Antibody substitutions against a P-II family nitrogen regulator

The target, a P-II family nitrogen regulator from the Bacteroidota/Chlorobiota group: MKEIKAFIRPNKVYDIVDKLKDAGFENITVSEAEGIGKFQDEKAFVSLMYSFTDSKIAKLEMVVKKKDVDSIVHIISEHGKTHEPGDGIIYVSDVERAYRVKTGLKNGF

The starting antibody Fv, with its heavy chain (HC) and light chain (LC) each numbered sequentially: VH: QVQLVQSGAEVKKPGASVKVSCKASGYTFTDLAMHWVRQAPGQGLEWMGRILPKIGEAKYAPRLQDRVTMTRDTSTSTVYMELSSLRSEDTAVYYCASGSGPMKYWGQGTTVTVSS VL: DVVMTQSPLSLPVTLGQPASISCKSSQSVEVIFGLIFLNWFQQRPGQSPRRLIYQGSKRSPGVPDRFSGSGSGTDFTLKISRVEAEDVGVYYCLQTVSYPKLFGQGTRLEIK

However plausible they look, all the structures and binding effects here are computed predictions, not measurements.

Round 1. Is HC Arg50→Tyr + LC Phe33→Leu + LC Ile36→Gly + LC Ser98→Asn worth making? Prediction: probably not; binding is expected to fall. In the starting design, HC Arg50 in CDR-H2 forms a salt bridge with target Glu26, which a neutral tyrosine cannot do. LC Phe33 in CDR-L1 rests against target Pro10, Val30, Ser31, Glu32 and Ala58, while the other two positions make little or no contact. The variant cannot be placed reliably on the target, so the lost charge and smaller side chains are only suspects.

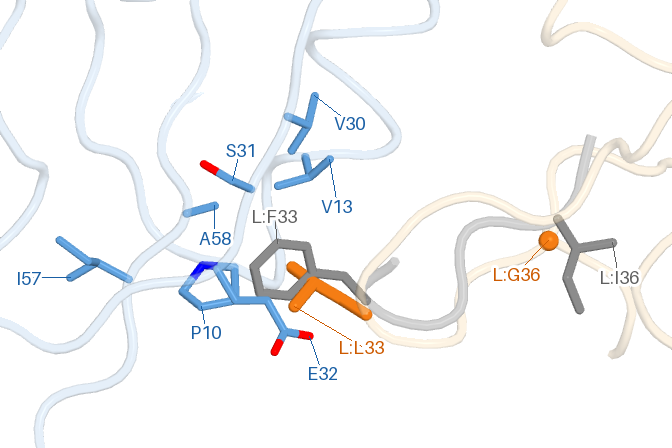
LC Phe33→Leu + LC Ile36→Gly near target Pro10, Val30 and Glu32, with old side chains gray, new ones orange and target residues blue. Here and below, any dashes link polar atoms that lie close in one sampled model; the description keeps to bonds found in a majority of the models.

Round 2. Would the HC Ser100→Ala + LC Ile32→Leu variant bind less well than the running best? Prediction: yes, less well. HC Ser100 in CDR-H3 hydrogen-bonds to target Lys19, and alanine lacks its hydroxyl. LC Ile32 lies against target Val30 and Ser31, where leucine would branch differently. Either could matter, but the variant's position is too uncertain to tell.

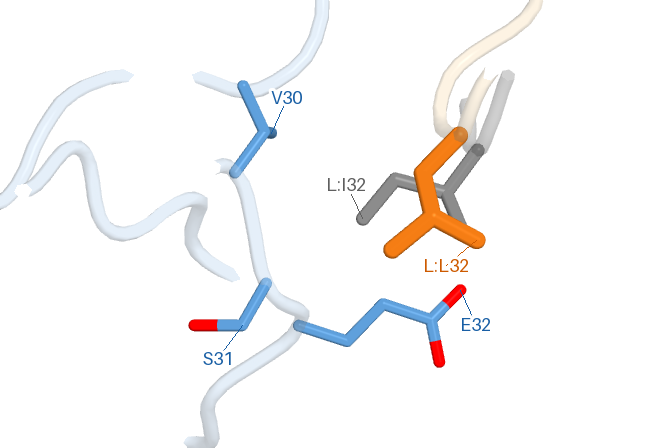
LC Ile32→Leu beside target Val30, Ser31 and Glu32.

Round 3. Does HC Leu32→Tyr + LC Ile32→Val make this a weaker binder? Prediction: no, a much stronger one, and it becomes the running best. In CDR-H1, HC Leu32 only grazes target Lys19 and Asp22, and tyrosine just brushes Asp22. LC Val32 keeps isoleucine's branching near the backbone and its contact with target Val30, though not Ser31. HC Leu52 also comes to rest on target Asp22. These small shifts do not explain so large a gain.

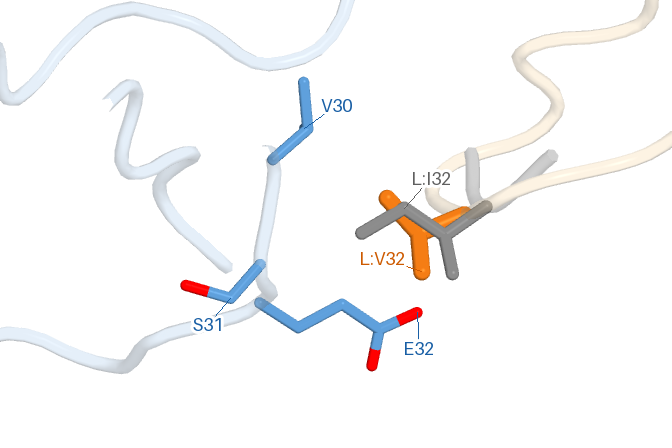
LC Ile32→Val alongside target Val30, Ser31 and Glu32.

Round 4. What about LC Val32→Leu + LC Phe37→Leu + LC Asn39→His + LC Thr96→Val: is it worth it? Prediction: probably not; binding is expected to fall sharply. LC Val32 contacts target Val30, and LC Phe37 leans on target Tyr14. LC Asn39 and LC Thr96 only skim target Tyr14 and Lys21, respectively. No dependable binding arrangement emerges. Losing an aromatic partner for Tyr14 may hurt, as may leucine at LC 32, which also features in round 2.

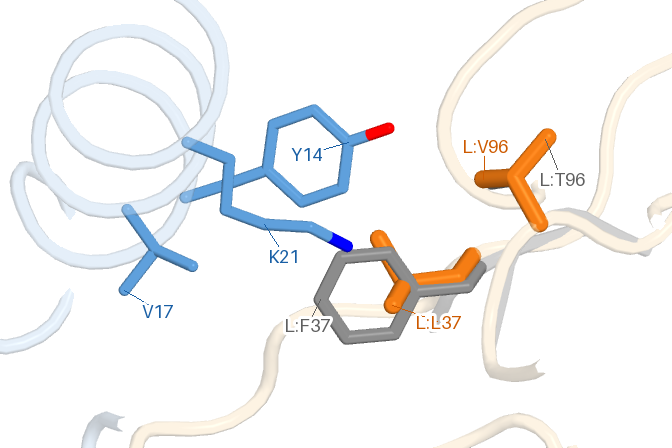
LC Phe37→Leu + LC Thr96→Val laid onto the earlier design's pose, with target Tyr14, Val17 and Lys21.

Round 5. Would HC Tyr32→Pro + LC Phe33→Leu bind less well than the running best? Prediction: yes, binding weakens. Proline at HC 32 grazes target Asp22 just as tyrosine does. LC Phe33 now spans target Ser31, Glu32, Lys56, Ile57 and Ala58, but leucine reaches only Glu32 and Ala58, although LC Val32 picks up Ser31. A broad ring probably covers this surface better, though proline's constraint on the backbone could also contribute.

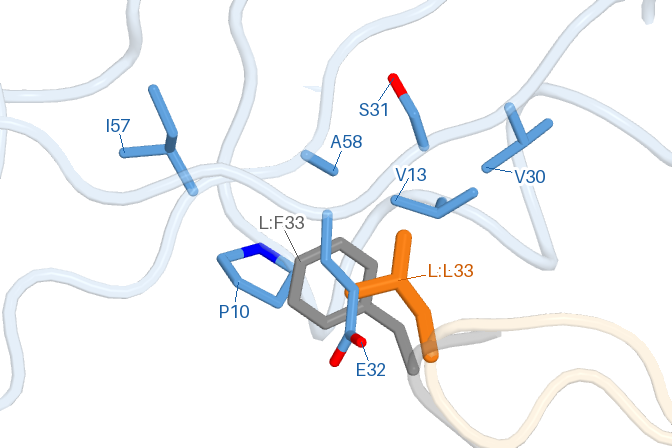
LC Phe33→Leu among target Ser31, Glu32, Ile57 and Ala58.

Round 6. Does HC Ile55→Glu + LC Phe33→Leu + LC Phe37→His + LC Asn39→Asp weaken binding? Prediction: yes, greatly. The set shrinks LC 33 and makes LC 37, against target Tyr14, more polar. It also adds negative charges at HC 55 and LC 39, on the fringes of target Gly24 and Tyr14. Those charges may sit poorly near a surface bearing several acidic residues, but without a trustworthy model of the complex the causes cannot be separated.

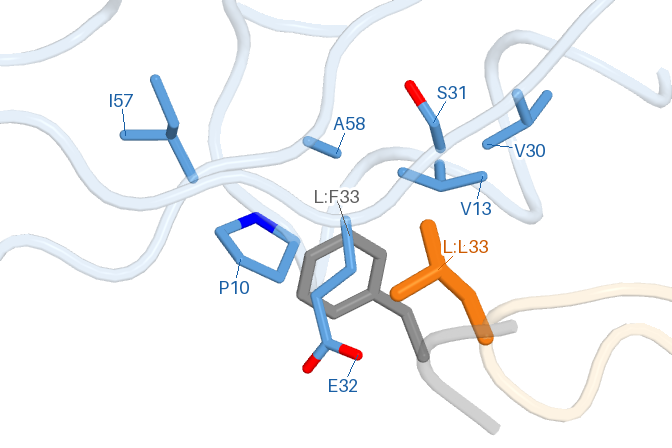
LC Phe33→Leu with target Pro10, Val13, Glu32 and Ala58.

Round 7. Is HC Leu52→Ala + HC Gly101→Tyr + LC Thr96→Val + LC Tyr99→Ser worth trying? Prediction: probably, yes. A gain in binding is expected, and this becomes the running best. HC Gly101 in CDR-H3 offers only backbone hydrogen bonds, to target Tyr14 and Asp18. Tyrosine keeps the bond to Asp18, lays its ring against both residues and hydrogen-bonds to target Asp15. A ring with a polar tip seems well suited to this partly aromatic, partly acidic helix.

In CDR-L3, LC Val96 makes a backbone hydrogen bond to target Lys21, and LC Ser99 bonds to target Glu26, where tyrosine had no lasting contact. HC 52 moves from target Asp22 to Ala23 as it shrinks, while HC Tyr32 and HC Ala33 settle against Asp22. Any of the four substitutions may contribute.

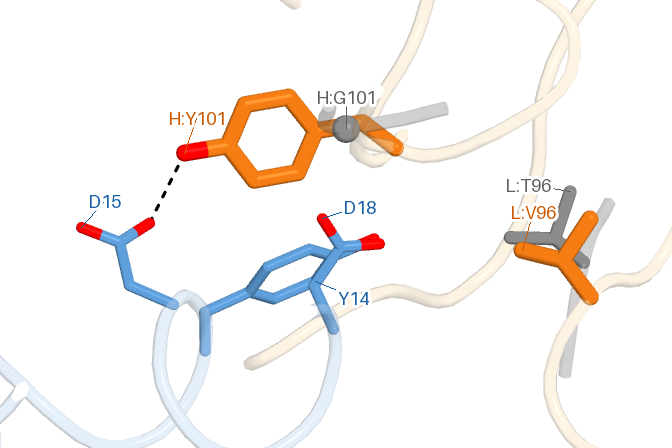
HC Gly101→Tyr + LC Thr96→Val, shown with target Tyr14, Asp15 and Asp18.

Round 8. Would the HC Tyr32→Phe + HC Arg50→Lys + LC Leu35→Val variant bind less well than the running best? Prediction: yes, less well. HC Phe32 still meets target Asp22, and LC Val35 still meets target Val13 and Tyr14. HC Lys50 keeps the salt bridge to target Glu26 and adds a hydrogen bond to the backbone of target Lys21. However, LC Ile36 loses its backbone hydrogen bond to Tyr14, which hints that even conservative substitutions can disturb the seating of CDR-L1.

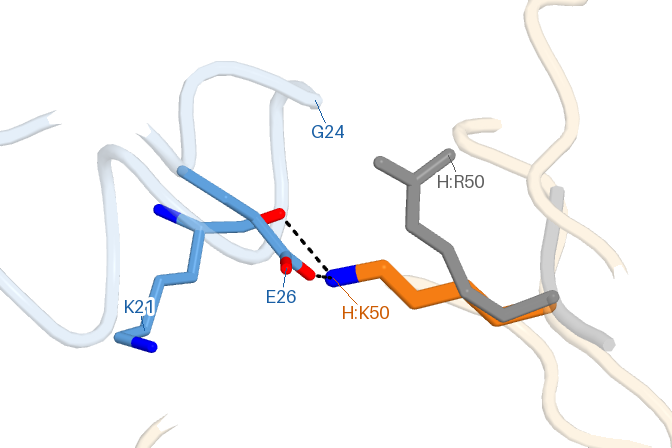
HC Arg50→Lys near target Lys21, Gly24 and Glu26.

Round 9. Does HC Arg50→Lys + LC Phe37→Leu + LC Ser98→Gly make this a weaker binder? Prediction: yes, weaker. Lysine again bridges to target Glu26, and LC 98 stays at the edge of target Lys21. LC Leu37 retains target Tyr14 but misses Val17, which phenylalanine reaches. LC Val32 slips off target Ser31 and Glu32, and LC Ile36 again loses its bond to Tyr14. CDR-H2 gains contacts around target Ala23, Gly24 and Glu26, apparently too little to offset the looser CDR-L1.

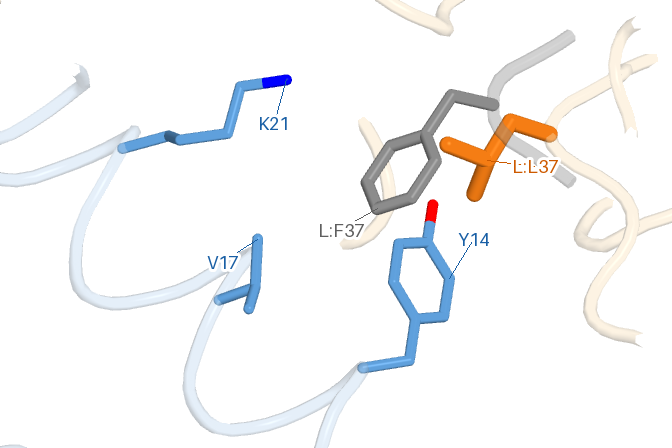
LC Phe37→Leu beside target Tyr14, Val17 and Lys21.

Round 10. Is there a case for HC Pro102→Thr + LC Val32→Gly + LC Phe33→Gln? Prediction: probably not; a large drop in binding is expected. Glycine gives up valine's contacts with target Val30, Ser31 and Glu32. Glutamine merely brushes target Glu32, whereas phenylalanine covers it along with Pro10 and Ala58. HC 102 loses its faint contact with target Asp18, and HC Tyr101 shifts from target Tyr14, Asp15 and Asp18 toward Lys21 and Asp22. Removing nonpolar bulk and a rigid proline together seems to unseat both loops.

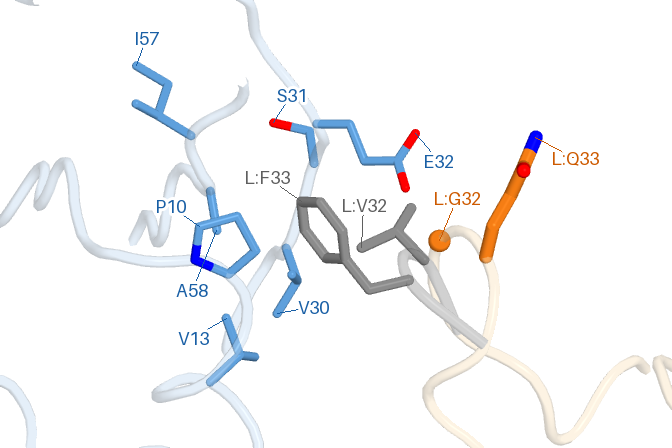
LC Phe33→Gln + LC Val32→Gly with target Pro10, Val30, Ser31, Glu32 and Ala58.

Round 11. Would HC Glu57→Asp + LC Val31→Leu + LC Val97→Leu bind less well than the running best? Prediction: no, it would bind better, and it becomes the running best. LC Val31 has no persistent contact, but the longer leucine reaches target Val30, a plausible hydrophobic gain. LC Leu97 preserves the backbone hydrogen bond to target Lys21, and HC 57 remains marginal beside target Gly24. LC Lys101 loses its salt bridge with target Glu26, so that pairing appears dispensable.

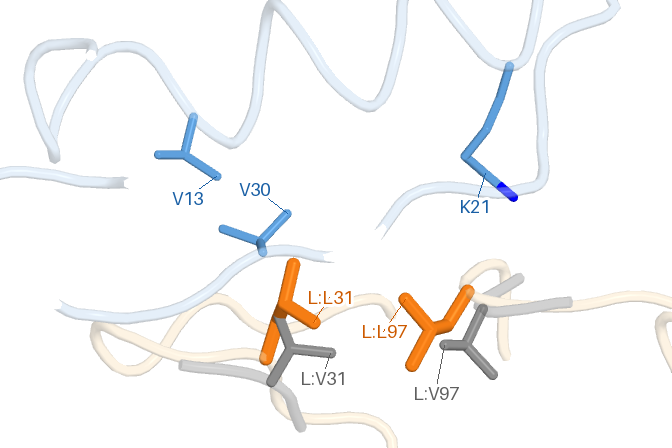
LC Val97→Leu + LC Val31→Leu near target Val13, Lys21 and Val30.

Round 12. Does HC Lys54→Tyr + HC Ser100→Arg weaken the binder? Prediction: no, binding is about the same, and the running best stays. HC Lys54 only skims target Ala23 and Ser71, while tyrosine rests on both and hydrogen-bonds to Ser71. HC Ser100 now grazes target Asp18 and Asp22, and arginine grazes only Asp18. LC Ile36 loses its bond to target Tyr14, so gains and losses may cancel.

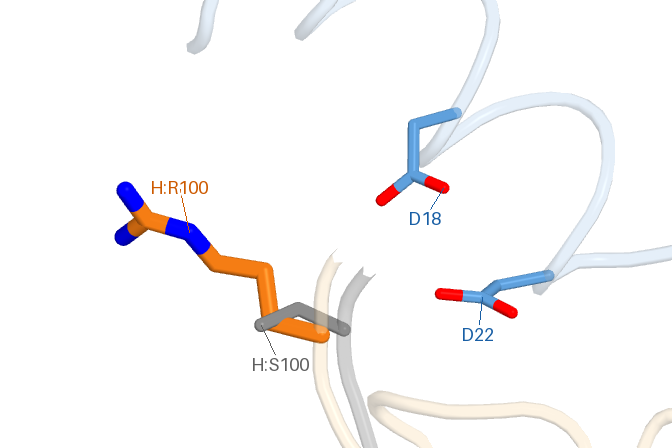
HC Ser100→Arg next to target Asp18 and Asp22.

Round 13. Is HC Ala33→Lys + HC Lys54→His + HC Ile55→Phe worth making? Prediction: probably not; binding is expected to fall steeply. HC Ala33 nestles against target Asp22 and makes a backbone hydrogen bond to it. HC Ile55 now contacts target Phe25, and HC Lys54 is peripheral. The variant finds no convincing placement. Lysine might seem a good partner for Asp22, but it may not fit where alanine sits so close, and phenylalanine could add crowding.

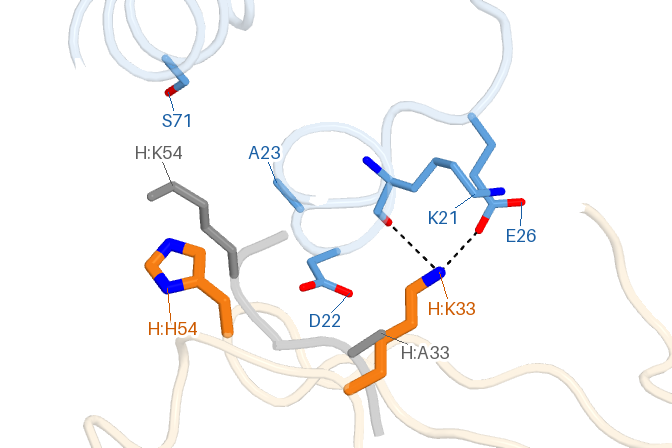
HC Ala33→Lys + HC Lys54→His with target Asp22, Ala23, Glu26 and Ser71.

Round 14. Would HC Ala52→Leu + LC Phe33→Asn bind less well than the running best? Prediction: yes, far less well. HC Ala52 sits against target Ala23, and LC Phe33 covers target Pro10, Val13, Glu32 and Ala58. The variant's contacts cannot be modelled with confidence. Since earlier designs accommodate leucine at HC 52, the likelier cause is a small polar side chain facing that largely nonpolar patch.

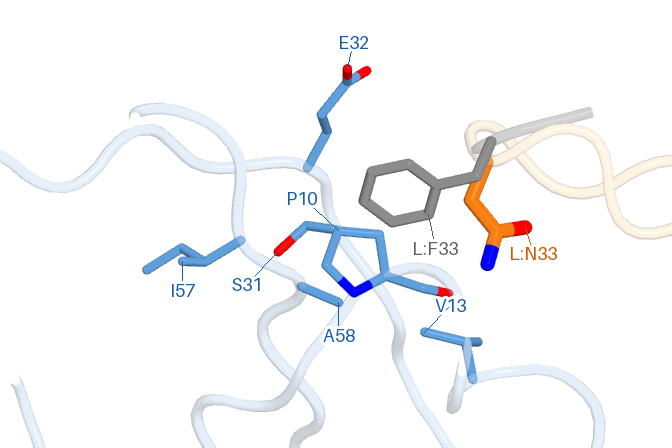
LC Phe33→Asn laid onto the earlier design's pose, with target Pro10, Val13, Glu32 and Ala58.

Round 15. Does HC Tyr32→Arg + HC Gly99→Leu + LC Leu35→Asn + LC Phe37→Val make this a weaker binder? Prediction: yes, much weaker. HC Arg32 leaves target Asp22 and lands by target Lys19, a like charge. HC 99 loses its light touch on Asp22, HC Ala33 its bond to Asp22, and HC Tyr101 its hold on target Asp15. LC Asn35 stays against target Val13 and Tyr14 and bonds to the backbone of Pro10, but LC Val37 falls short of target Val17. Repulsion and poorer packing probably outweigh the new hydrogen bonds, including one from HC Ser100 to Asp22.

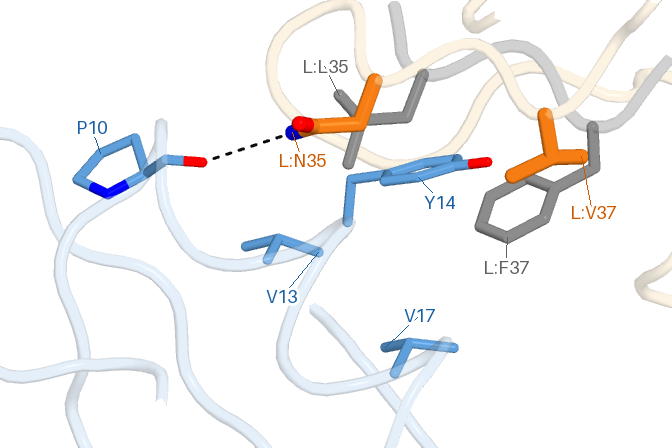
LC Leu35→Asn + LC Phe37→Val against target Pro10, Val13, Tyr14 and Val17.

Round 16. Is HC Ile55→Thr + HC Ser100→Arg + LC Ser60→Asp worth it? Prediction: not for binding; no real change is expected, and the running best stays. HC Arg100 now forms a salt bridge with target Asp15, but HC Thr55 gives up isoleucine's contact with target Phe25 and only brushes Ala23. LC 60 in CDR-L2 stays clear of the target. An exposed salt bridge often adds little because water competes for both charges, and the lost packing may offset it.

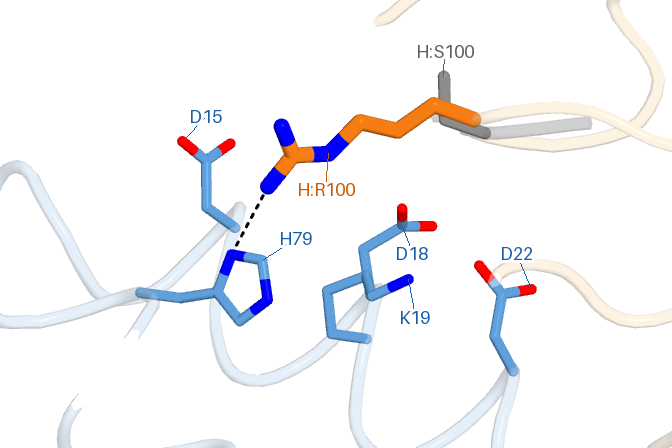
HC Ser100→Arg among target Asp15, Asp18, Lys19 and Asp22.

The best design overall comes from round 11, with a confidently modelled interface and far better predicted binding than the start. It carries HC Leu32→Tyr + LC Ile32→Val from round 3, HC Leu52→Ala + HC Gly101→Tyr + LC Thr96→Val + LC Tyr99→Ser from round 7, and HC Glu57→Asp + LC Val31→Leu + LC Val97→Leu from round 11.

Its sequence: VH: QVQLVQSGAEVKKPGASVKVSCKASGYTFTDYAMHWVRQAPGQGLEWMGRIAPKIGDAKYAPRLQDRVTMTRDTSTSTVYMELSSLRSEDTAVYYCASGSYPMKYWGQGTTVTVSS VL: DVVMTQSPLSLPVTLGQPASISCKSSQSVELVFGLIFLNWFQQRPGQSPRRLIYQGSKRSPGVPDRFSGSGSGTDFTLKISRVEAEDVGVYYCLQVLSSPKLFGQGTRLEIK

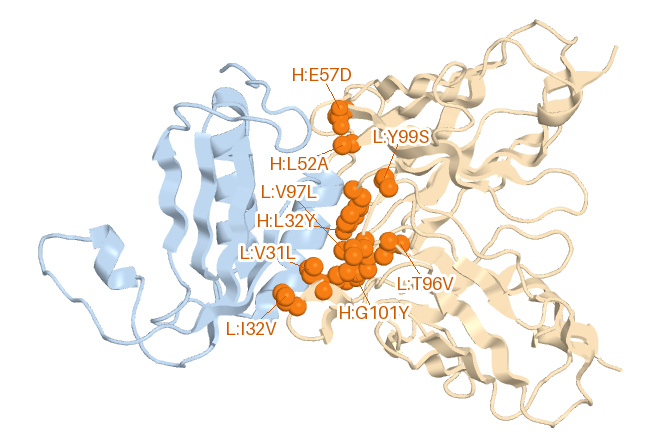
The whole final complex, with the target pale blue, the binder pale orange and side chains that differ from the start as orange spheres.

What does this target want from a binder? The predictions favor a hydrophobic CDR-L1: LC Leu31 and Val32 on target Val30, LC Phe33 across target Pro10, Val13, Glu32 and Ala58, and LC Leu35 and Phe37 along target Val13, Tyr14 and Val17. They favor tyrosine at HC 101 against target Tyr14, Asp15 and Asp18, and HC Tyr32 with small HC Ala33 and Ala52 around target Asp22 and Ala23. HC Arg50 and Lys59 supply positive charge for target Glu26, while LC Ile36 and Leu97 make backbone hydrogen bonds to target Tyr14 and Lys21.

The predictions argue against smaller or more polar side chains at LC 33, 35 and 37, leucine or glycine at LC 32, replacing HC Arg50 even with lysine, and long positive side chains at HC 32 or 33. Extra contacts from HC 54 or 100 bring no net predicted gain. Because every round changes several residues, these preferences are inferences from combinations.